A helical surface that mixes charged and nonpolar side chains presents a binder with two tasks at once. It must cover the nonpolar groups closely while leaving each neighboring charge either a partner or access to water. The gas vesicle protein GvpG from Flavobacterium offers such a surface, and the binder considered here is a 122-residue nanobody.

Target sequence: MVKTQLQEVFGKLSPYVKNRVMPVIDILLERAEDLDSMNRKDNVDYYEDELESIMKEVRKIKYIEDQWQIMNAKLKNN

Starting nanobody: AVQLQASGGGFVQPGGSLRLSCAASGFTSPPYAMGWFRQAPGKEREFVSYIILPIRSTYYEDSVKGRFTISRDNSKNTVYLQMNSLRAEDTATYYCAASERYSGRSEAYKYWGQGTQVTVSS

In silico complex, binder last:
Amino acid sequence: MVKTQLQEVFGKLSPYVKNRVMPVIDILLERAEDLDSMNRKDNVDYYEDELESIMKEVRKIKYIEDQWQIMNAKLKNN
Amino acid sequence: AVQLQASGGGFVQPGGSLRLSCAASGFTSPPYAMGWFRQAPGKEREFVSYIILPIRSTYYEDSVKGRFTISRDNSKNTVYLQMNSLRAEDTATYYCAASERYSGRSEAYKYWGQGTQVTVSS
Repeated sequence: MVKTQLQEVFGKLSPYVKNRVMPVIDILLERAEDLDSMNRKDNVDYYEDELESIMKEVRKIKYIEDQWQIMNAKLKNN
Repeated sequence: AVQLQASGGGFVQPGGSLRLSCAASGFTSPPYAMGWFRQAPGKEREFVSYIILPIRSTYYEDSVKGRFTISRDNSKNTVYLQMNSLRAEDTATYYCAASERYSGRSEAYKYWGQGTQVTVSS
């Protein structure tokens, strides 16, 4: 299930980042639920295009988390 | 250079099990999908299973659902195919492949291993 896998990834986000991106997370989880509920074989082109689009946003969120971890570590040491 | 090394093939009786391994090296960043394809003599190569990364959603061709399981070892750049309840029609050369797309279509796979033979003899 795409939704379950995304929930695991989003559950590992720092609280600060999660709170800032929560509206986007909610939308991505709804889109993932829609993917999980469709017949993939009858909709392969749509399924793969939508999955690509979702994962592009997930990678953006991961980038934000990575930058937060770098910045947070820097502020704590200074 | 990207290299995919498939292994674990062999001879097995119907109903038996095998575990295929695909070791990946040379990637600067993890590929978006890794998968298994198979080709029997005189037949076209067919999709078996793929796993997308990093979220690990898995996909299977209908005839292998419930019998085959694709997985990834986080501590190694290795993808596995656990094959249970093997049948004569599973006899083929099994190829491991990697893609920069989130797809199960063979056309989307840029990197291919050399293959490993699986023979299910009745």

All structures and binding effects are computed, with a model's score standing in for measurement. Residues are numbered sequentially along each chain, without an antibody numbering scheme.

In the starting model, CDR3 places Tyr102 against target Leu51, Glu52 and Met55, while Ser103, Gly104 and Arg105 gather around target Glu48. In CDR2, Ile52 meets target Leu51, Ile55 meets target Gln5, Leu6 and Met55, and Tyr59 meets target Arg40 and Tyr47. Tyr32 of CDR1 rests on target Arg59, and framework Asp62 pairs with target Lys41. Every substitution is in the nanobody, and each variant is made from and compared with the parent, the best design so far.

Tyr32→Trp + Tyr50→Gly underperforms in silico. In the parent, Tyr32 lies against target Arg59, and Tyr50 of CDR2 grazes target Arg40 and Glu48. With one ring enlarged and the other removed, the model cannot place the nanobody reliably, and the effects of the two substitutions cannot be separated.

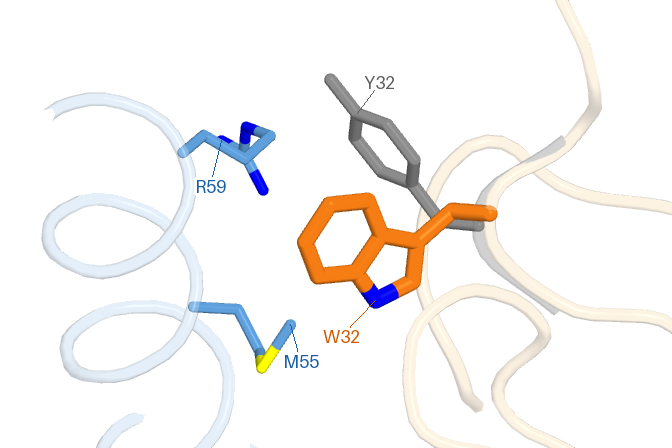
Tyr32→Trp is overlaid on the parent's pose near target Met55 and Arg59, with the old side chain in gray, the new one in orange and target residues in blue. Only one of the repeated predictions is pictured each time, with dashes for its possible hydrogen bonds; the text follows the consensus of the predictions, so the two can differ.

Tyr102→His + Arg105→Trp is predicted to be deleterious. Besides its side-chain packing, the parent's Tyr102 hydrogen-bonds to target Arg59, while Arg105 forms salt bridges with target Asp45 and Glu48. Histidine offers a smaller ring and tryptophan no positive charge. Either could matter, but the variant's binding geometry is uncertain.

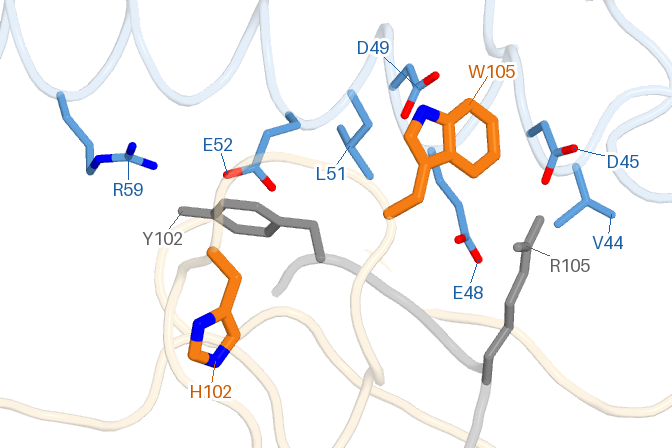
Tyr102→His + Arg105→Trp is overlaid on the parent's pose beside target Asp45, Glu48, Leu51, Glu52 and Arg59.

With Arg56→Gln + Ser103→His, predicted affinity decreases. Arg56 of CDR2 only brushes target Gln5, whereas Ser103 hydrogen-bonds to target Glu48. A bulky imidazole may fit poorly in the hydroxyl's place, although no dependable complex emerges and neither substitution is isolated.

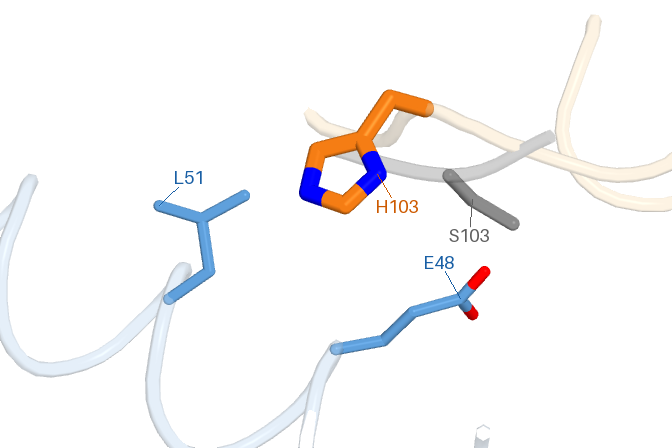
Ser103→His is superimposed on the parent's pose with target Glu48 and Leu51.

Ser103→Asp is inferior by the score. It replaces a hydrogen-bond donor to target Glu48 with a carboxylate. The new contacts cannot be assigned, but a lost bond and repulsion between the acids are plausible causes.

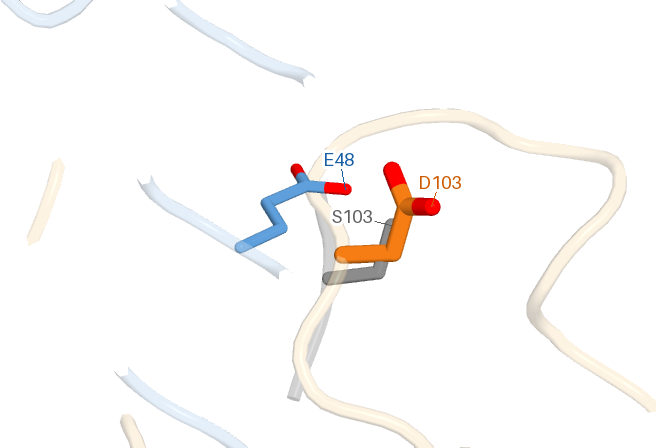
Ser103→Asp appears in the parent's pose next to target Glu48.

Tyr102→Lys + Ser103→Lys is predicted to be harmful. Lysines might seem suited to target Glu48 and Glu52, yet the model finds no convincing arrangement. Added positive charge apparently fails to make up for giving up the tyrosine ring and the short serine hydroxyl together.

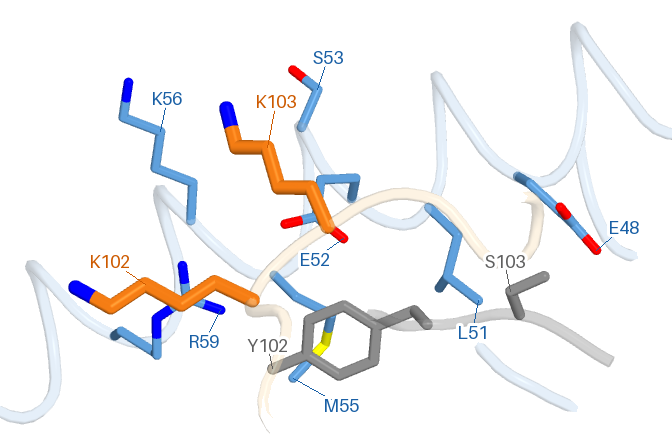
Tyr102→Lys + Ser103→Lys is laid onto the parent's pose among target Glu48, Leu51, Glu52, Met55 and Arg59.

Tyr102→Ile + Arg105→Gly underperforms the parent in silico. Isoleucine remains nonpolar but cannot reproduce the hydroxyl's bond to target Arg59, and glycine has no side chain to pair with target Asp45 and Glu48. Without a trustworthy structure, both explanations remain inferences.

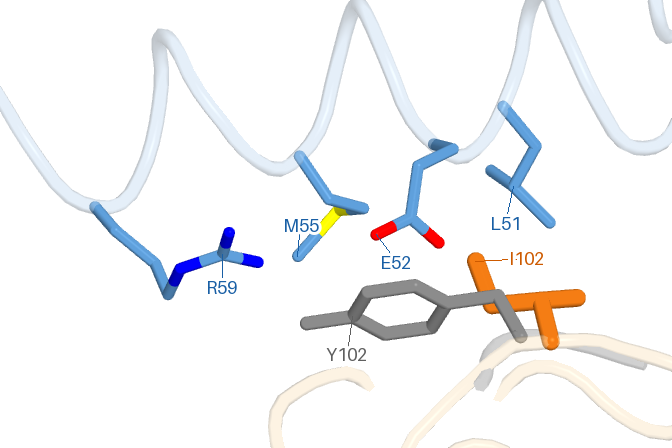
Tyr102→Ile is shown in the parent's pose with target Leu51, Glu52, Met55 and Arg59.

For Arg105→Val, predicted affinity decreases. Short, neutral valine cannot form the salt bridges to target Asp45 and Glu48, and the nanobody's placement becomes doubtful. This single substitution suggests that the arginine matters in its own right. The starting design remains the parent.

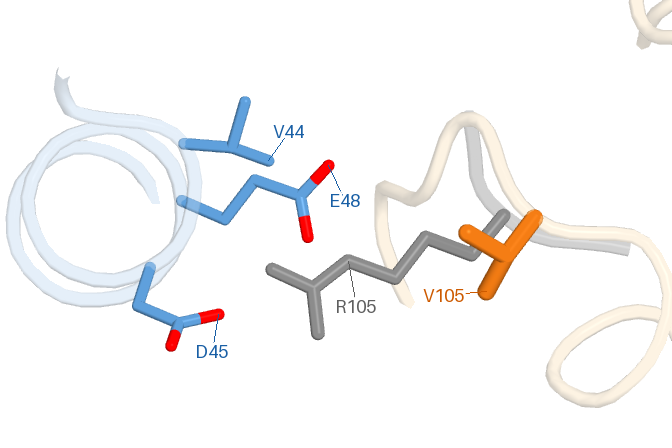
Arg105→Val is overlaid on the parent's pose near target Val44, Asp45 and Glu48.

Ser57→Tyr outperforms the parent in silico and is carried forward. This CDR2 serine scarcely reaches target Met1, Val2 and Gln5, whereas tyrosine lies against Met1 and Val2 and hydrogen-bonds to target Tyr47. The ring probably fills underused space while keeping a polar tip. Nearby, binder Tyr59 loses its contacts with Tyr47, but Tyr50 gains a hydrogen bond to target Arg40, Pro54 meets target Lys62, and Ile55 reaches target Val9.

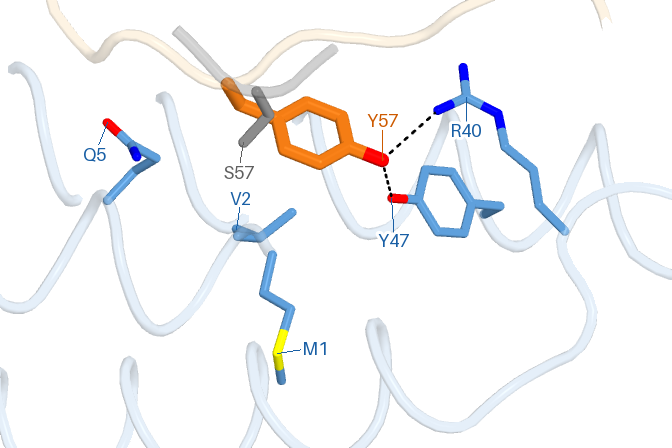
Ser57→Tyr is shown with target Met1, Val2, Gln5, Arg40 and Tyr47.

Arg56→Glu is predicted to be strongly deleterious. In the new parent, Arg56 sits close to the like charge of target Lys12, so reversing its sign might be expected to help. Instead, the model no longer settles on a binding mode. The contacts do not explain this result.

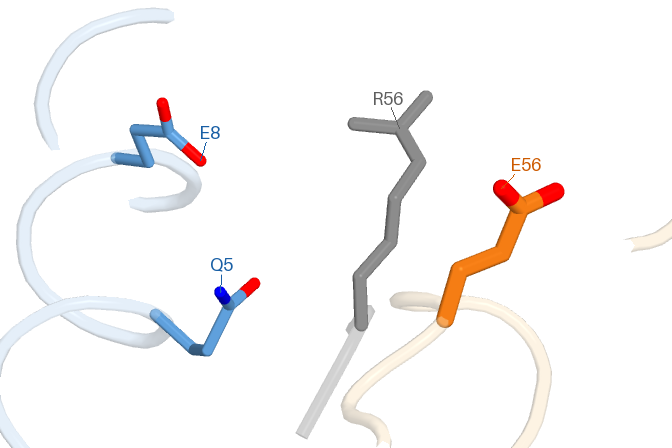
Arg56→Glu is shown beside target Gln5 and Glu8.

Tyr32→Arg is far inferior by the score. The parent's CDR1 ring provides a neutral surface for target Arg59 to rest against. A second arginine would put like charges together, a likely penalty, although the variant's geometry is too uncertain to confirm it.

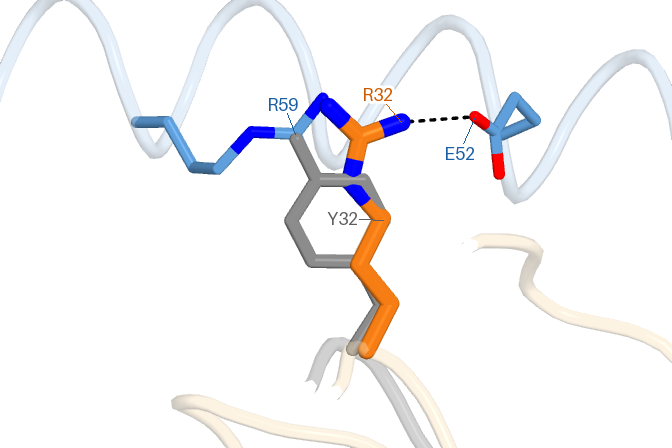
Tyr32→Arg appears with target Glu52 and Arg59.

Tyr59→Glu is predicted to be harmful. This CDR2 tyrosine leans on target Arg40, with which glutamate could in principle form a salt bridge. No reliable complex results, suggesting that the broad ring suits this position better than an opposite charge.

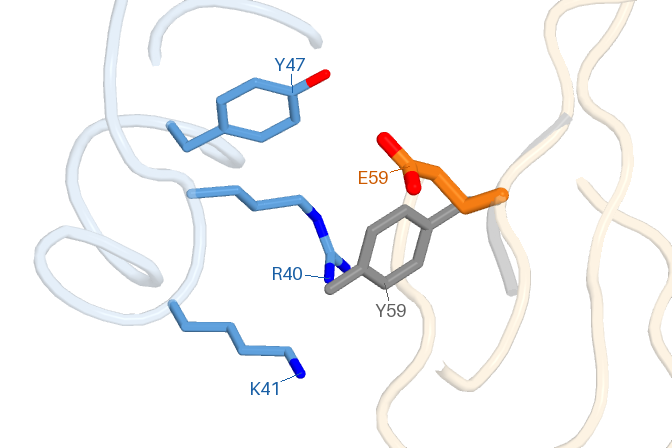
Tyr59→Glu is drawn with target Arg40, Lys41 and Tyr47.

With Pro54→Leu, predicted affinity increases, and the variant becomes the parent. Proline at this CDR2 position contacts only target Lys62, while leucine also reaches target Met55 and Arg59. Binder Tyr102 gives up its packing against Arg59. The net gain plausibly comes from covering methionine and the hydrocarbon stems of the basic residues, which offer nonpolar surface despite their charged ends.

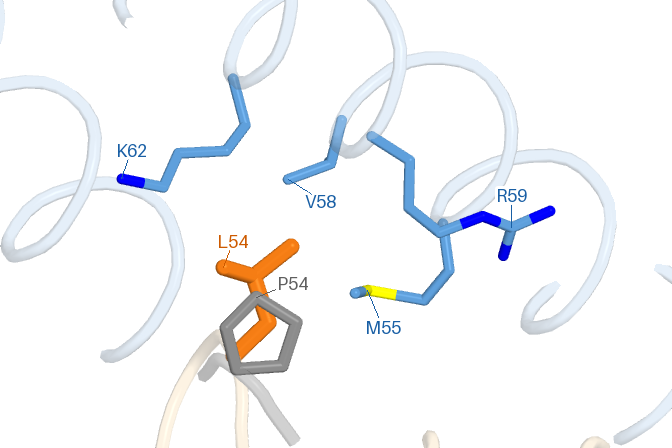
Pro54→Leu is shown among target Met55, Val58, Arg59 and Lys62.

Arg56→Glu + Arg101→Thr is far superior by the score, and both substitutions are retained. Where Arg56 only skims target Gln5, Glu56 makes a backbone hydrogen bond to it, as does neighboring Ile55. In CDR3, the salt bridge from Arg101 to target Glu52 gives way to a marginal threonine contact. Meanwhile, Gly104 recovers the backbone bond to target Glu48 seen at the start, and Arg105 settles against that glutamate.

Arg56→Glu alone is strongly unfavorable in the earlier parent, so its effect may depend on Thr101, Leu54 or both, or the threonine may supply the gain. Neither substitution can be credited separately. The new backbone bonds suggest a better seating of the loops, achieved even as a salt bridge is lost.

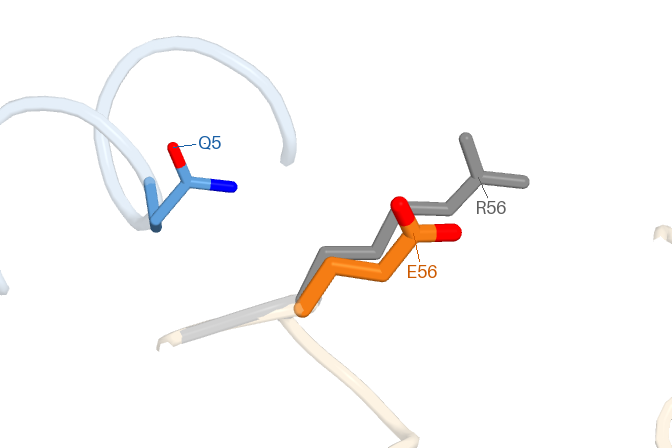
Arg56→Glu is shown next to target Gln5.

Tyr32→Lys + Leu54→Ala underperforms in silico. Lys32 still contacts target Arg59 but brings a like charge close to it. Ala54 makes a backbone hydrogen bond to target Lys62 in place of leucine's packing against target Met55 and Lys62. The backbone bonds to target Gln5 disappear and Tyr102 leaves target Leu51, although Arg105 gains contact with target Val44. Repulsion and reduced nonpolar coverage may both contribute.

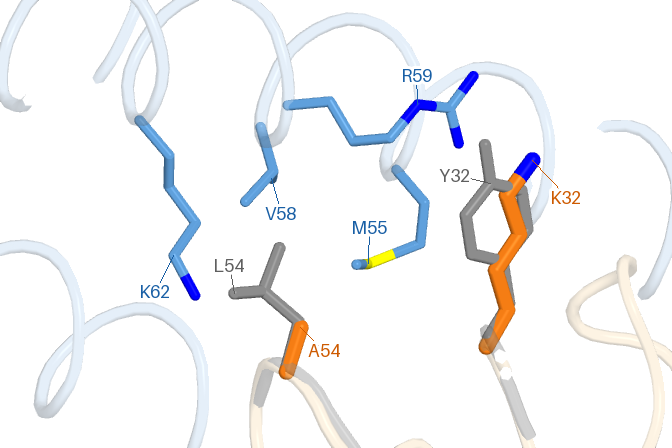
Tyr32→Lys + Leu54→Ala appears with target Met55, Val58, Arg59 and Lys62.

For Ile55→Met, predicted affinity decreases sharply. The new methionine keeps contact with target Gln5, Leu6 and Met55 but loses Val9, and binder positions 55 and 56 both lose their backbone bonds to Gln5. Tyr57 also parts from target Met1, while Asp62 gains packing against target Lys41. Although the exchange looks conservative, β-branched isoleucine may hold CDR2 in a position that flexible methionine does not maintain.

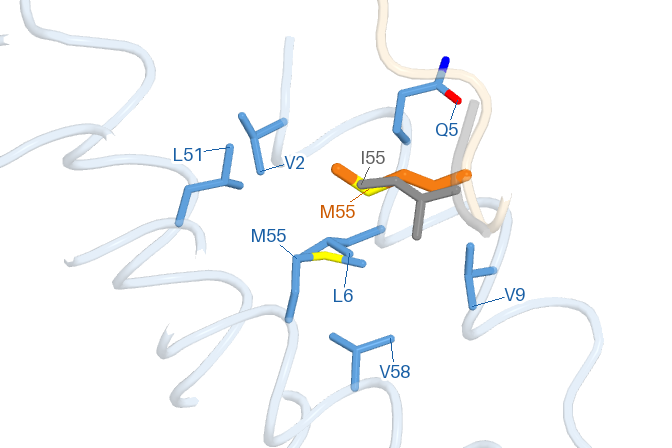
Ile55→Met is drawn among target Val2, Gln5, Leu6, Val9 and Met55.

Tyr50→Asp is predicted to be very harmful. The parent's tyrosine both lies against target Arg40 and hydrogen-bonds to it, whereas the variant cannot be positioned with confidence. Aspartate has the complementary charge but is probably too short to replace those interactions, echoing the result at binder position 59.

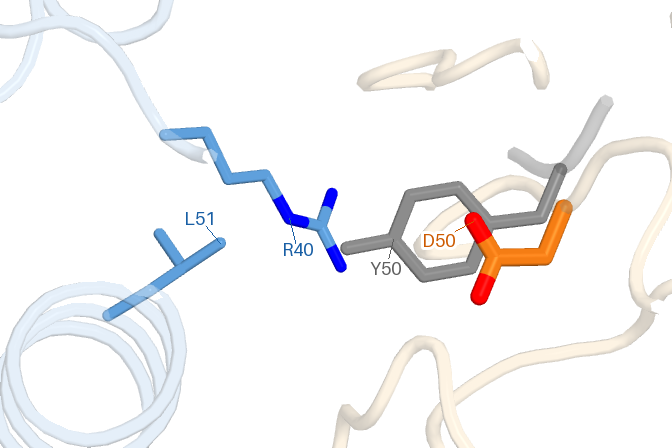
Tyr50→Asp is shown with target Arg40 and Leu51.

Gly104→Ile is predicted to be neutral, and the parent is kept. The backbone hydrogen bond to target Glu48 survives, consistent with an interaction that needs no particular side chain. Elsewhere, changes appear to balance. Tyr57 gains contact with target Gln5 and Tyr102 a backbone bond to target Arg40, while Arg40 loses its packing with Tyr50 and its bond to Tyr57, and Arg105 fits less closely against Glu48.

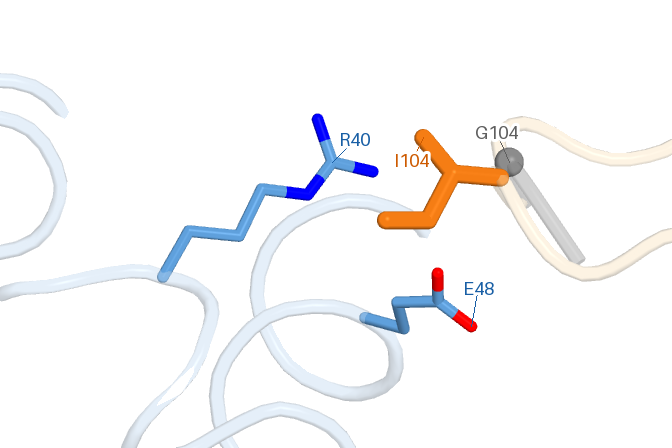
Gly104→Ile appears with target Arg40 and Glu48.

Leu54→Pro is far inferior to the parent by the score. The reversion removes the leucine that covers target Met55 and Lys62 and leaves the binding mode unresolved. Earlier parents accommodate proline here, so its constrained backbone may be less compatible with the loops once Glu56 and Thr101 are present.

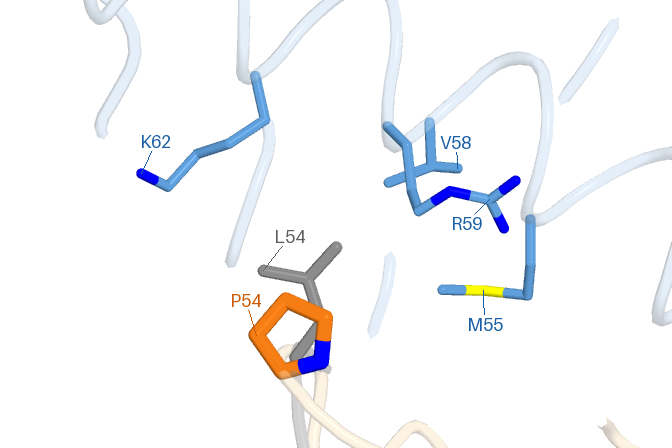
Leu54→Pro is overlaid on the parent's pose near target Met55, Val58, Arg59 and Lys62.

The best design overall carries Pro54→Leu + Arg56→Glu + Ser57→Tyr + Arg101→Thr. It far outperforms the starting nanobody in silico, and its interface is modelled with confidence.

Final nanobody: AVQLQASGGGFVQPGGSLRLSCAASGFTSPPYAMGWFRQAPGKEREFVSYIILLIEYTYYEDSVKGRFTISRDNSKNTVYLQMNSLRAEDTATYYCAASETYSGRSEAYKYWGQGTQVTVSS

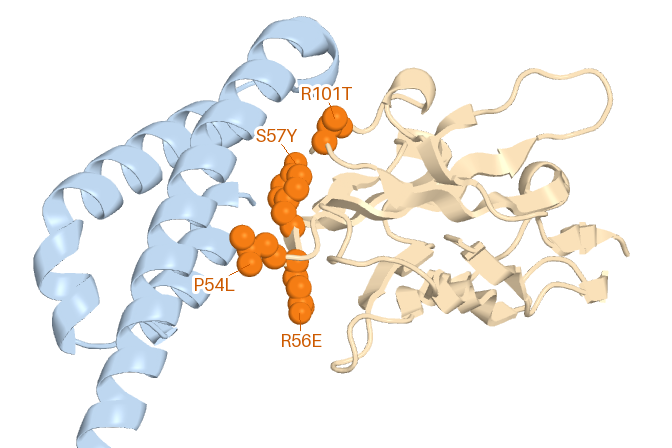
The whole final complex shows the target in pale blue and the nanobody in pale orange, with side chains that differ from the start as orange spheres.

The predictions favor a binder whose CDR2 covers the target's nonpolar surface with well-fitted side chains: Ile52 on target Leu51, Leu54 on target Met55 and Lys62, branched Ile55 among target Leu6, Val9 and Met55, and Tyr57 over target Met1 and Val2. Backbone hydrogen bonds to target Gln5 complete this region, with Glu56 and Thr101 supported only as a pair in the presence of Leu54.

Against the target's arginines, the predictions favor tyrosines, with binder positions 50, 57 and 59 around Arg40 and positions 32 and 102 at Arg59. The acidic patch of target Asp45 and Glu48 is best served by Arg105, a small hydrogen-bond donor at 103 and the backbone of 104, where isoleucine is tolerated as well as glycine. The changes to avoid, on these computations, are positive charge at binder position 32, acids at 50, 59 or 103, proline at 54, methionine at 55 and loss of Arg105. Tyr102 also appears worth keeping, although it is replaced only alongside other substitutions.